Student: How does a nanobody grip a helical surface where acidic and basic side chains sit beside hydrophobic ones? That is the problem at this site on a helix-turn-helix transcriptional regulator from Actinomycetes.

The target is: MPHASPLERALAERLGLTLRTLREERGLTQEVVAQRSDISRQHLQLLEAGIARRQSREPSNPRIGTLVALAGTLGVPVAQLVDDVFGRQAG

The starting nanobody is: QVQLQESGGGLVQAGGSLTLSCAVSGLTFSTYSMGWFRQAPGKEREFVAAIYWIGGYTYYTDSVKGRFTISRDNAKNTVFLQMNSLKPEDTAVYYCAAGSRGVLAFRYFGEELEYWGQGTQVTVSS

This is the structural model for those sequences.
Amino acid sequence: MPHASPLERALAERLGLTLRTLREERGLTQEVVAQRSDISRQHLQLLEAGIARRQSREPSNPRIGTLVALAGTLGVPVAQLVDDVFGRQAG
Amino acid sequence: QVQLQESGGGLVQAGGSLTLSCAVSGLTFSTYSMGWFRQAPGKEREFVAAIYWIGGYTYYTDSVKGRFTISRDNAKNTVFLQMNSLKPEDTAVYYCAAGSRGVLAFRYFGEELEYWGQGTQVTVSS
Repeated sequence: MPHASPLERALAERLGLTLRTLREERGLTQEVVAQRSDISRQHLQLLEAGIARRQSREPSNPRIGTLVALAGTLGVPVAQLVDDVFGRQAG
Repeated sequence: QVQLQESGGGLVQAGGSLTLSCAVSGLTFSTYSMGWFRQAPGKEREFVAAIYWIGGYTYYTDSVKGRFTISRDNAKNTVFLQMNSLKPEDTAVYYCAAGSRGVLAFRYFGEELEYWGQGTQVTVSS
């Protein structure tokens, strides 16, 4: 696979920041959020870091089901979660 | 053309209240998230509050939680900031902004917001 575009990396980083912010505002640990969202703690840790794999540091690209589960756990609509990530690339 | 026009600023004593309004024209207001920012002299512009375009979701900077309330009236194309228990450190020019973004994007990616007002001065005297 060629390297990810700057856009893909930016989106992954924004998602990670958004997820961490929502989790921390609610006083929740990565362990609790991961458990409630049916993903591993390591997976959530990588998502919050914006990467899919620690070694290659490819940008994360979670399945829509993962986003839905996380949004539900964090008490926000998936649409708001997506809107928090989009920037100039959407237009 | 899109216009955002703030009003309601002024001079108020500490402990007092003000309501800011921002009237929006030239866009489909009901599909835009709205927010308020402020800039004190010699400081960087800072995020105050945002409200999502649907569902009433809001987000506030810590220093205003419990004192300020953002709301919107889609029939009037207007966003409001009710400011209670005002303190001298709330003195700033207040700007409204609009964007097709979530409320956290206003805090973290505010420079990317599409539309900005001209600002209204709020001065809180001790």

Tutor: It has to cover nonpolar surface while giving partners to the polar groups it buries. All structures and binding effects here are model predictions, untested by any assay. Numbering runs sequentially along each chain, with no antibody scheme. Each round mutates the best design so far, called the reference.

Student: What does p.Phe109Gln do in the first round?

Tutor: It gives a large predicted loss. The binder's Phe109, in CDR3, rests against target Arg14 and Leu17. With glutamine the model finds no reliable binding arrangement. Presumably a polar amide is a poor substitute for a ring beside leucine and arginine's hydrocarbon stem.

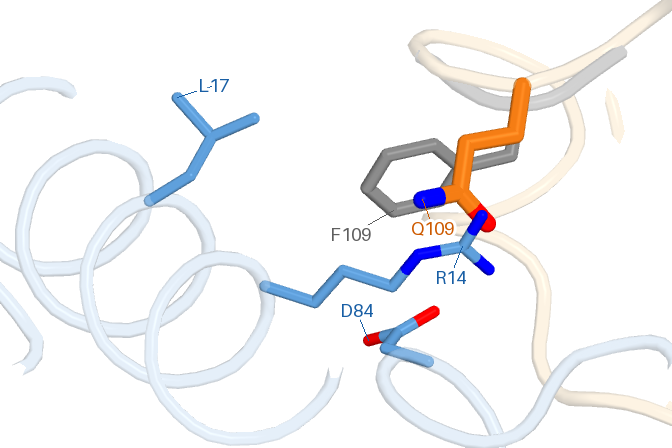
The p.Phe109Gln variant is overlaid on the reference pose near target Arg14 and Leu17, with the old side chain gray, the new one orange and target residues blue. Dashes in these pictures mark polar contacts in a single prediction; the text goes by what most predictions agree on, which may be fewer bonds.

Student: What about p.Leu104Ala/p.Tyr108Thr/p.Phe109Leu?

Tutor: Predicted affinity is far lower. In the reference, these CDR3 residues cover a stretch of target helix: Leu104 lies on Thr21 and Leu22, Tyr108 on Leu17 and Thr21, and Phe109 on Arg14 and Leu17. All three shrink, and the variant cannot be placed with certainty. Lost coverage is a plausible cause, though no single mutation can be blamed.

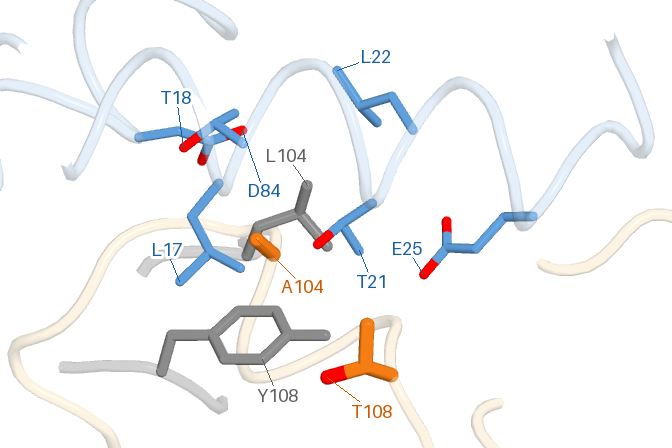
The p.Leu104Ala/p.Tyr108Thr mutations are shown with target Leu17, Thr21 and Leu22.

Student: How does p.Tyr59Lys fare, over in CDR2?

Tutor: It underperforms badly in silico. The binder's Tyr59 both leans on target Glu25 and hydrogen-bonds to it. Lysine offers a complementary charge, yet no dependable complex emerges. This suggests that a flexible cation cannot replace a rigid ring holding a hydroxyl in position.

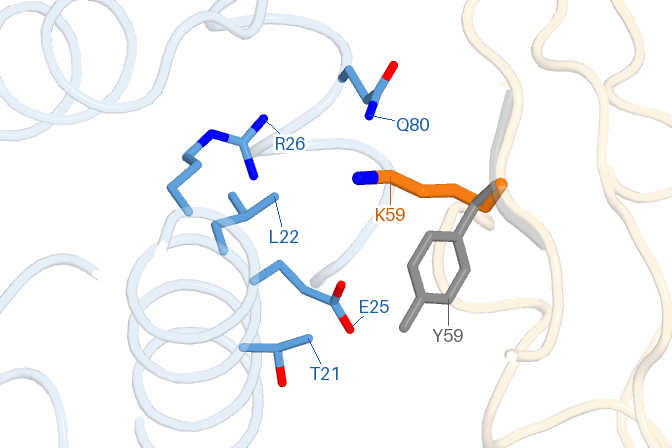
The p.Tyr59Lys variant is overlaid on the reference pose near target Glu25.

Student: And p.Gly102His/p.Phe109Gln?

Tutor: The pair is expected to reduce affinity sharply, and its docking is uncertain. The binder's Gly102 forms a backbone-to-backbone hydrogen bond with target Asp83, where a side chain might crowd the approach. But p.Phe109Gln already gives a large predicted loss alone, so we learn only that histidine does not rescue it.

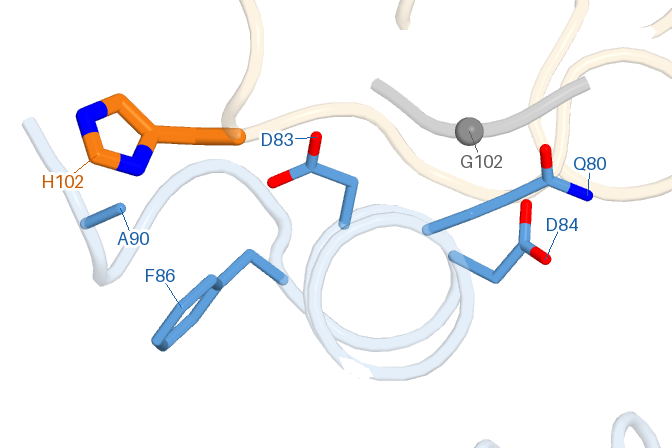
The p.Gly102His mutation is overlaid on the reference pose near target Gln80, Asp83 and Asp84.

Student: What happens with p.Phe109Ile?

Tutor: It is predicted to be strongly deleterious, with no trustworthy placement of the binder. Isoleucine is hydrophobic, but shorter and branched close to the backbone. The surface formed by target Arg14 and Leu17 seems to need phenylalanine's reach or flat shape as well as its nonpolar character.

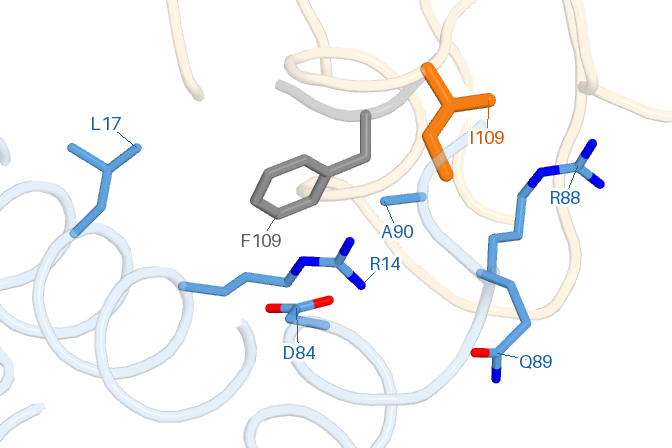
The p.Phe109Ile mutation is shown with target Arg14 and Leu17.

Student: What comes of p.Leu104Thr/p.Tyr108Leu/p.Glu112Asp?

Tutor: A large predicted gain makes this the new reference. In CDR3, Thr104 keeps leucine's contact with target Leu22 and its backbone hydrogen bond to Asp84. It trades contact with target Thr21 for Thr18 and adds hydrogen bonds to Gln80 and Asp84. Threonine carries both a methyl and a hydroxyl, which may suit this boundary between nonpolar and polar surface.

The binder's Leu108 covers target Leu17 and Thr21, as tyrosine did, and also touches Thr18. The shorter Asp112 preserves the salt bridge to target Arg14. The new hydrogen bonds are an attractive explanation, but the credit belongs to the trio.

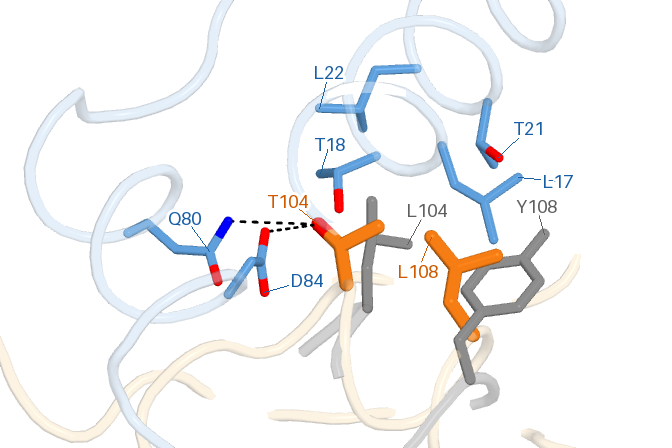
The p.Leu104Thr/p.Tyr108Leu mutations are shown with target Leu17, Thr18, Thr21, Leu22, Gln80 and Asp84.

Student: What is the effect of p.Glu111Gly on that reference?

Tutor: Predicted affinity falls steeply, and the binding mode becomes uncertain. The binder's Glu111 has no persistent contact with the target, so contacts do not explain this. Glycine might loosen CDR3, but that is conjecture.

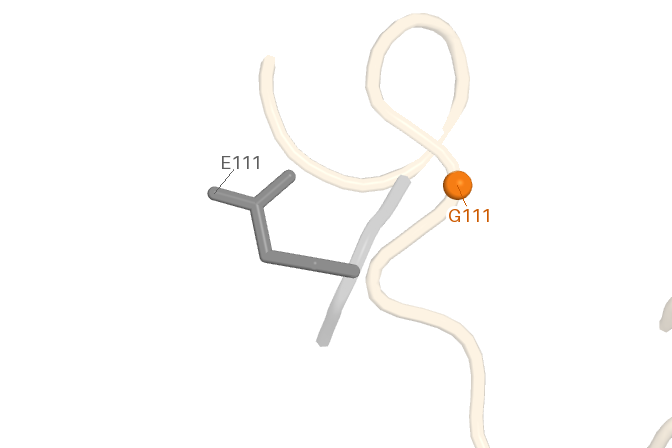
The p.Glu111Gly variant is overlaid on the reference pose, with no target residue near enough to draw.

Student: How about p.Gly102Arg/p.Arg107Ala/p.Phe109Gln?

Tutor: That combination heavily underperforms in silico and yields no credible complex. It puts a bulky residue where the binder's Gly102 skims target Gln80, Asp83 and Asp84. It also removes the side chain of Arg107, which forms a salt bridge with target Glu25, and again takes away the Phe109 ring. Their separate costs cannot be untangled.

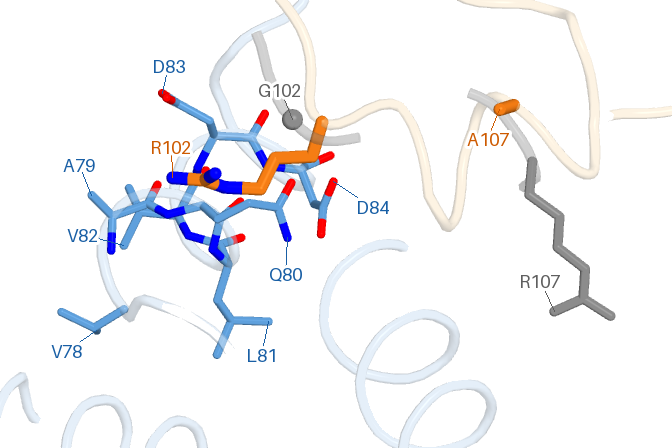
The p.Gly102Arg/p.Arg107Ala mutations are overlaid on the reference pose, with target Gln80, Asp83 and Asp84 drawn.

Student: What does p.Phe109His give?

Tutor: A large predicted loss, again without a settled pose. Histidine is flat and aromatic, but smaller and more polar than phenylalanine. Apparently a ring alone is not enough against target Arg14 and Leu17.

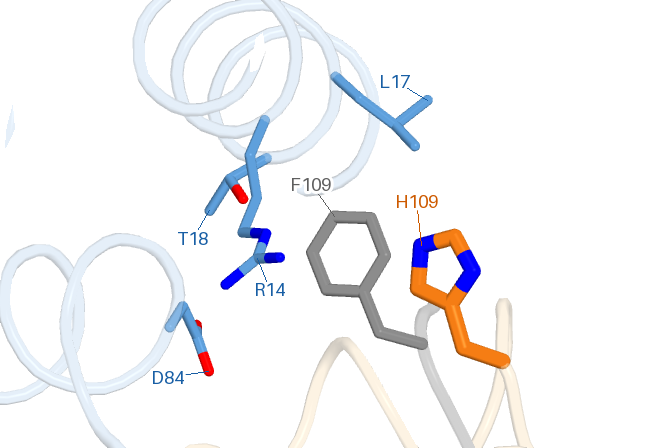
The p.Phe109His mutation is shown with target Arg14 and Leu17.

Student: And p.Trp53Arg/p.Arg101Ser?

Tutor: These are expected to enhance affinity, and both are carried forward. In CDR2, Trp53 hydrogen-bonds to target Asp83, whereas Arg53 forms a salt bridge with it. In CDR3, the reference's Arg101 has its own salt bridge to that aspartate, contacts target Gln89 and makes a backbone hydrogen bond with Gly87. Ser101 only grazes the target, and the binder's Leu108 loses touch with target Thr18.

In effect, the positive partner of target Asp83 moves from one loop to another. It may be better placed there, though neither mutation is examined alone.

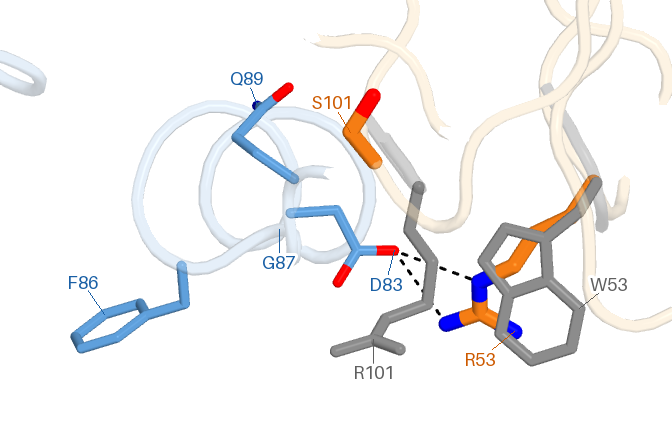
The p.Trp53Arg/p.Arg101Ser mutations are shown with target Asp83, Gly87 and Gln89.

Student: Where does p.Ser101Val/p.Leu108Tyr/p.Phe109Leu lead?

Tutor: To much lower predicted affinity. Val101 settles against target Gly87. Tyr108 keeps contact with target Leu17 and hydrogen-bonds to Thr18 and the Asp84 backbone, but gives up Thr21. Leu109 touches target Gln89 instead of Arg14 and Leu17. The binder's Gly102 also gains a backbone hydrogen bond to target Asp84. The added hydrogen bonds seem unable to make up for poorer coverage of the helix.

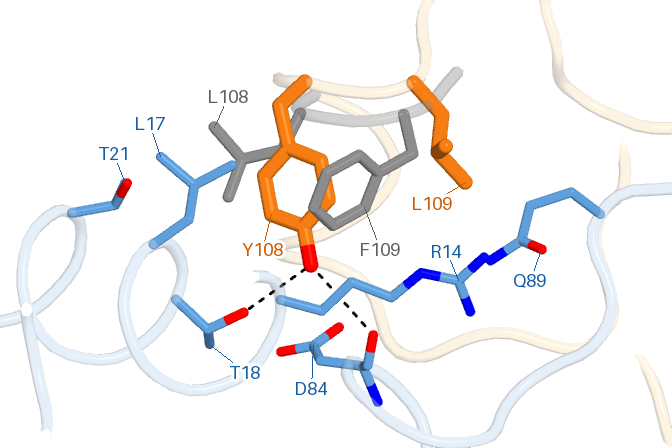
The p.Leu108Tyr/p.Phe109Leu mutations are shown with target Arg14, Leu17, Thr18, Thr21, Asp84 and Gln89.

Student: What about p.Ser100Gly/p.Thr104Leu/p.Ala105Gly?

Tutor: Together they are predicted to be deleterious. Binder position 100 only brushes the target either way. Leu104 covers target Thr18, Thr21 and Leu22, but lacks threonine's side-chain hydrogen bonds to Gln80 and Asp84. Gly105 keeps a backbone hydrogen bond to target Asp84 while losing alanine's snug fit against it.

Elsewhere, the binder's Tyr57 loses contact with target Val76 and Gln80, and Gly102 shifts its backbone bond from target Asp83 to Asp84. This fits a useful role for the Thr104 hydroxyl, although two new glycines could also unsettle the loop.

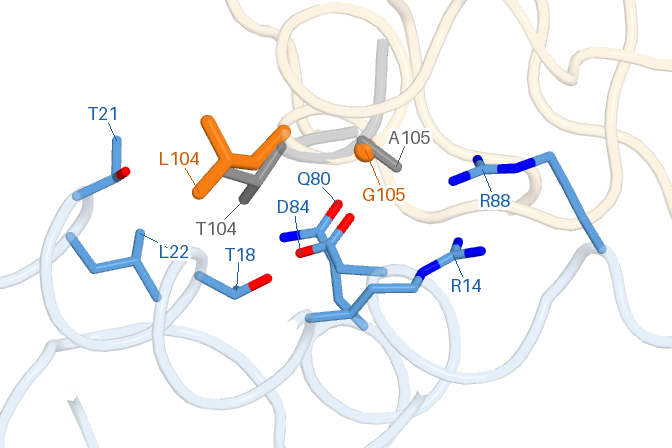
The p.Thr104Leu/p.Ala105Gly mutations are shown with target Thr18, Thr21, Leu22, Gln80 and Asp84.

Student: What does p.Gly110Ser do?

Tutor: It outperforms the reference in silico and takes its place. Neither glycine nor serine makes a lasting target contact at this CDR3 position, so the interface offers no explanation. Serine may restrict the backbone next to the binder's Phe109, but that is only a hypothesis.

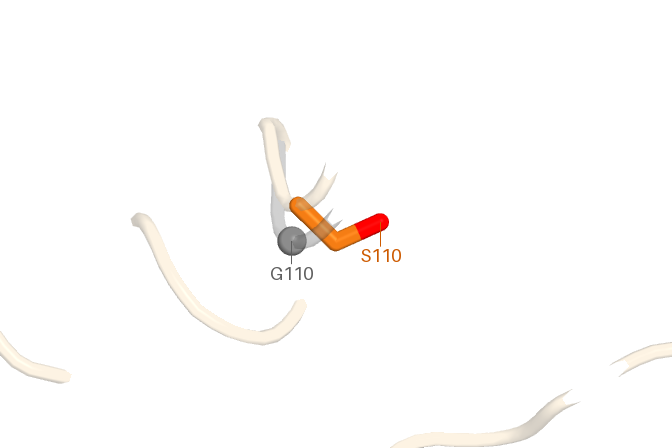
The p.Gly110Ser mutation is shown, with no target residue near enough to draw.

Student: And p.Phe109Val in that background?

Tutor: It is expected to reduce affinity greatly, and the model cannot position the binder reliably. Valine probably falls short of spanning target Arg14 and Leu17. Glutamine, isoleucine, histidine and valine each give a large predicted loss as single mutations, which points to a need for a large, flat, nonpolar side chain.

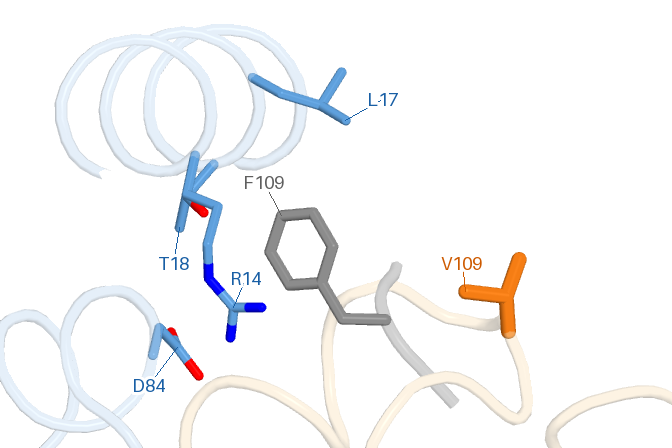
The p.Phe109Val variant is overlaid on the reference pose near target Arg14 and Leu17.

Student: How does p.Tyr52Arg/p.Tyr59Ile/p.Asp112Gly compare?

Tutor: Its predicted affinity is far lower. The binder's Tyr52, in CDR2, lies against target Gln80 and Asp83, hydrogen-bonding to Asp83 and the backbone of Ala79 and Gln80. Arg52 replaces all that with a salt bridge to Asp83. Ile59 no longer holds target Glu25, and Gly112 gives up the salt bridge to target Arg14, merely grazing Arg88.

The binder's Thr104 shifts from target Thr18 toward Asp84, while Val103 and Ala105 also lose contacts. One new charge pair apparently cannot offset such widespread losses.

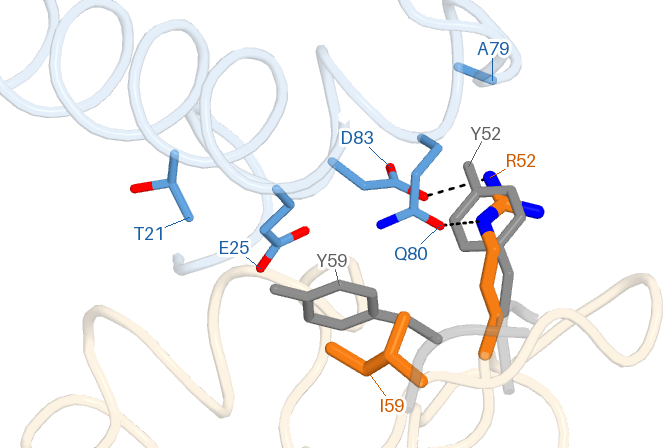
The p.Tyr52Arg/p.Tyr59Ile mutations are shown with target Glu25, Ala79, Gln80 and Asp83.

Student: And p.Tyr52Val/p.Tyr57Lys/p.Leu108Tyr?

Tutor: These are predicted to be strongly deleterious, leaving the arrangement of the complex in doubt. Valine cannot supply the binder's Tyr52 hydroxyl. Lysine replaces Tyr57, whose ring covers target Val76, Pro77 and Gln80. Tyrosine replaces Leu108, which fits against target Leu17, Thr18 and Thr21. Any of these could contribute.

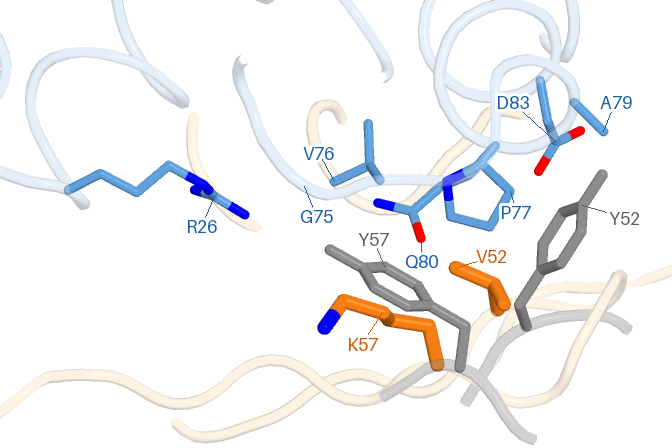
The p.Tyr52Val/p.Tyr57Lys mutations are shown with target Val76, Pro77, Ala79, Gln80 and Asp83.

Student: Which design comes out best overall?

Tutor: The one carrying p.Trp53Arg/p.Arg101Ser/p.Leu104Thr/p.Tyr108Leu/p.Gly110Ser/p.Glu112Asp. It far outperforms the start in silico, and its interface is modelled with confidence.

Its sequence is: QVQLQESGGGLVQAGGSLTLSCAVSGLTFSTYSMGWFRQAPGKEREFVAAIYRIGGYTYYTDSVKGRFTISRDNAKNTVFLQMNSLKPEDTAVYYCAAGSSGVTAFRLFSEDLEYWGQGTQVTVSS

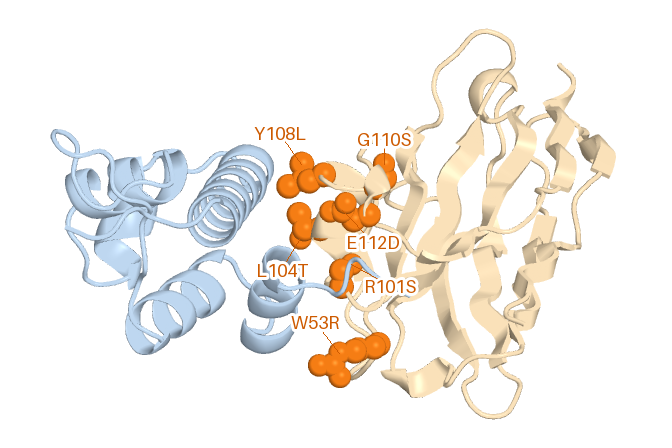
The whole final complex is shown with the target pale blue, the binder pale orange and side chains that differ from the start as orange spheres.

Student: So what does this target want from a binder?

Tutor: The predictions favor a CDR3 that covers the target helix from Arg14 to Leu22, with phenylalanine at 109, leucine at 108 and a small hydroxyl-bearing threonine at 104. The backbone of binder residues 102 to 105 should stay within hydrogen-bonding reach of target Gln80, Asp83 and Asp84.

Around that core, the favored design pairs charges: binder Arg53 with target Asp83, Arg107 with Glu25, and Asp112 with Arg14. It has a small serine at 101 and keeps the CDR2 tyrosines at 52, 57 and 59 for ring contacts and, at 52 and 59, hydrogen bonds. Support is most direct for Phe109 and Tyr59, since the other contact positions change only in groups.

The predictions argue against smaller or more polar residues at 109, and against trading Tyr59 for lysine just to match a charge. They also favor serine at 110 and glutamate at 111 over glycine, even though neither steadily touches the target.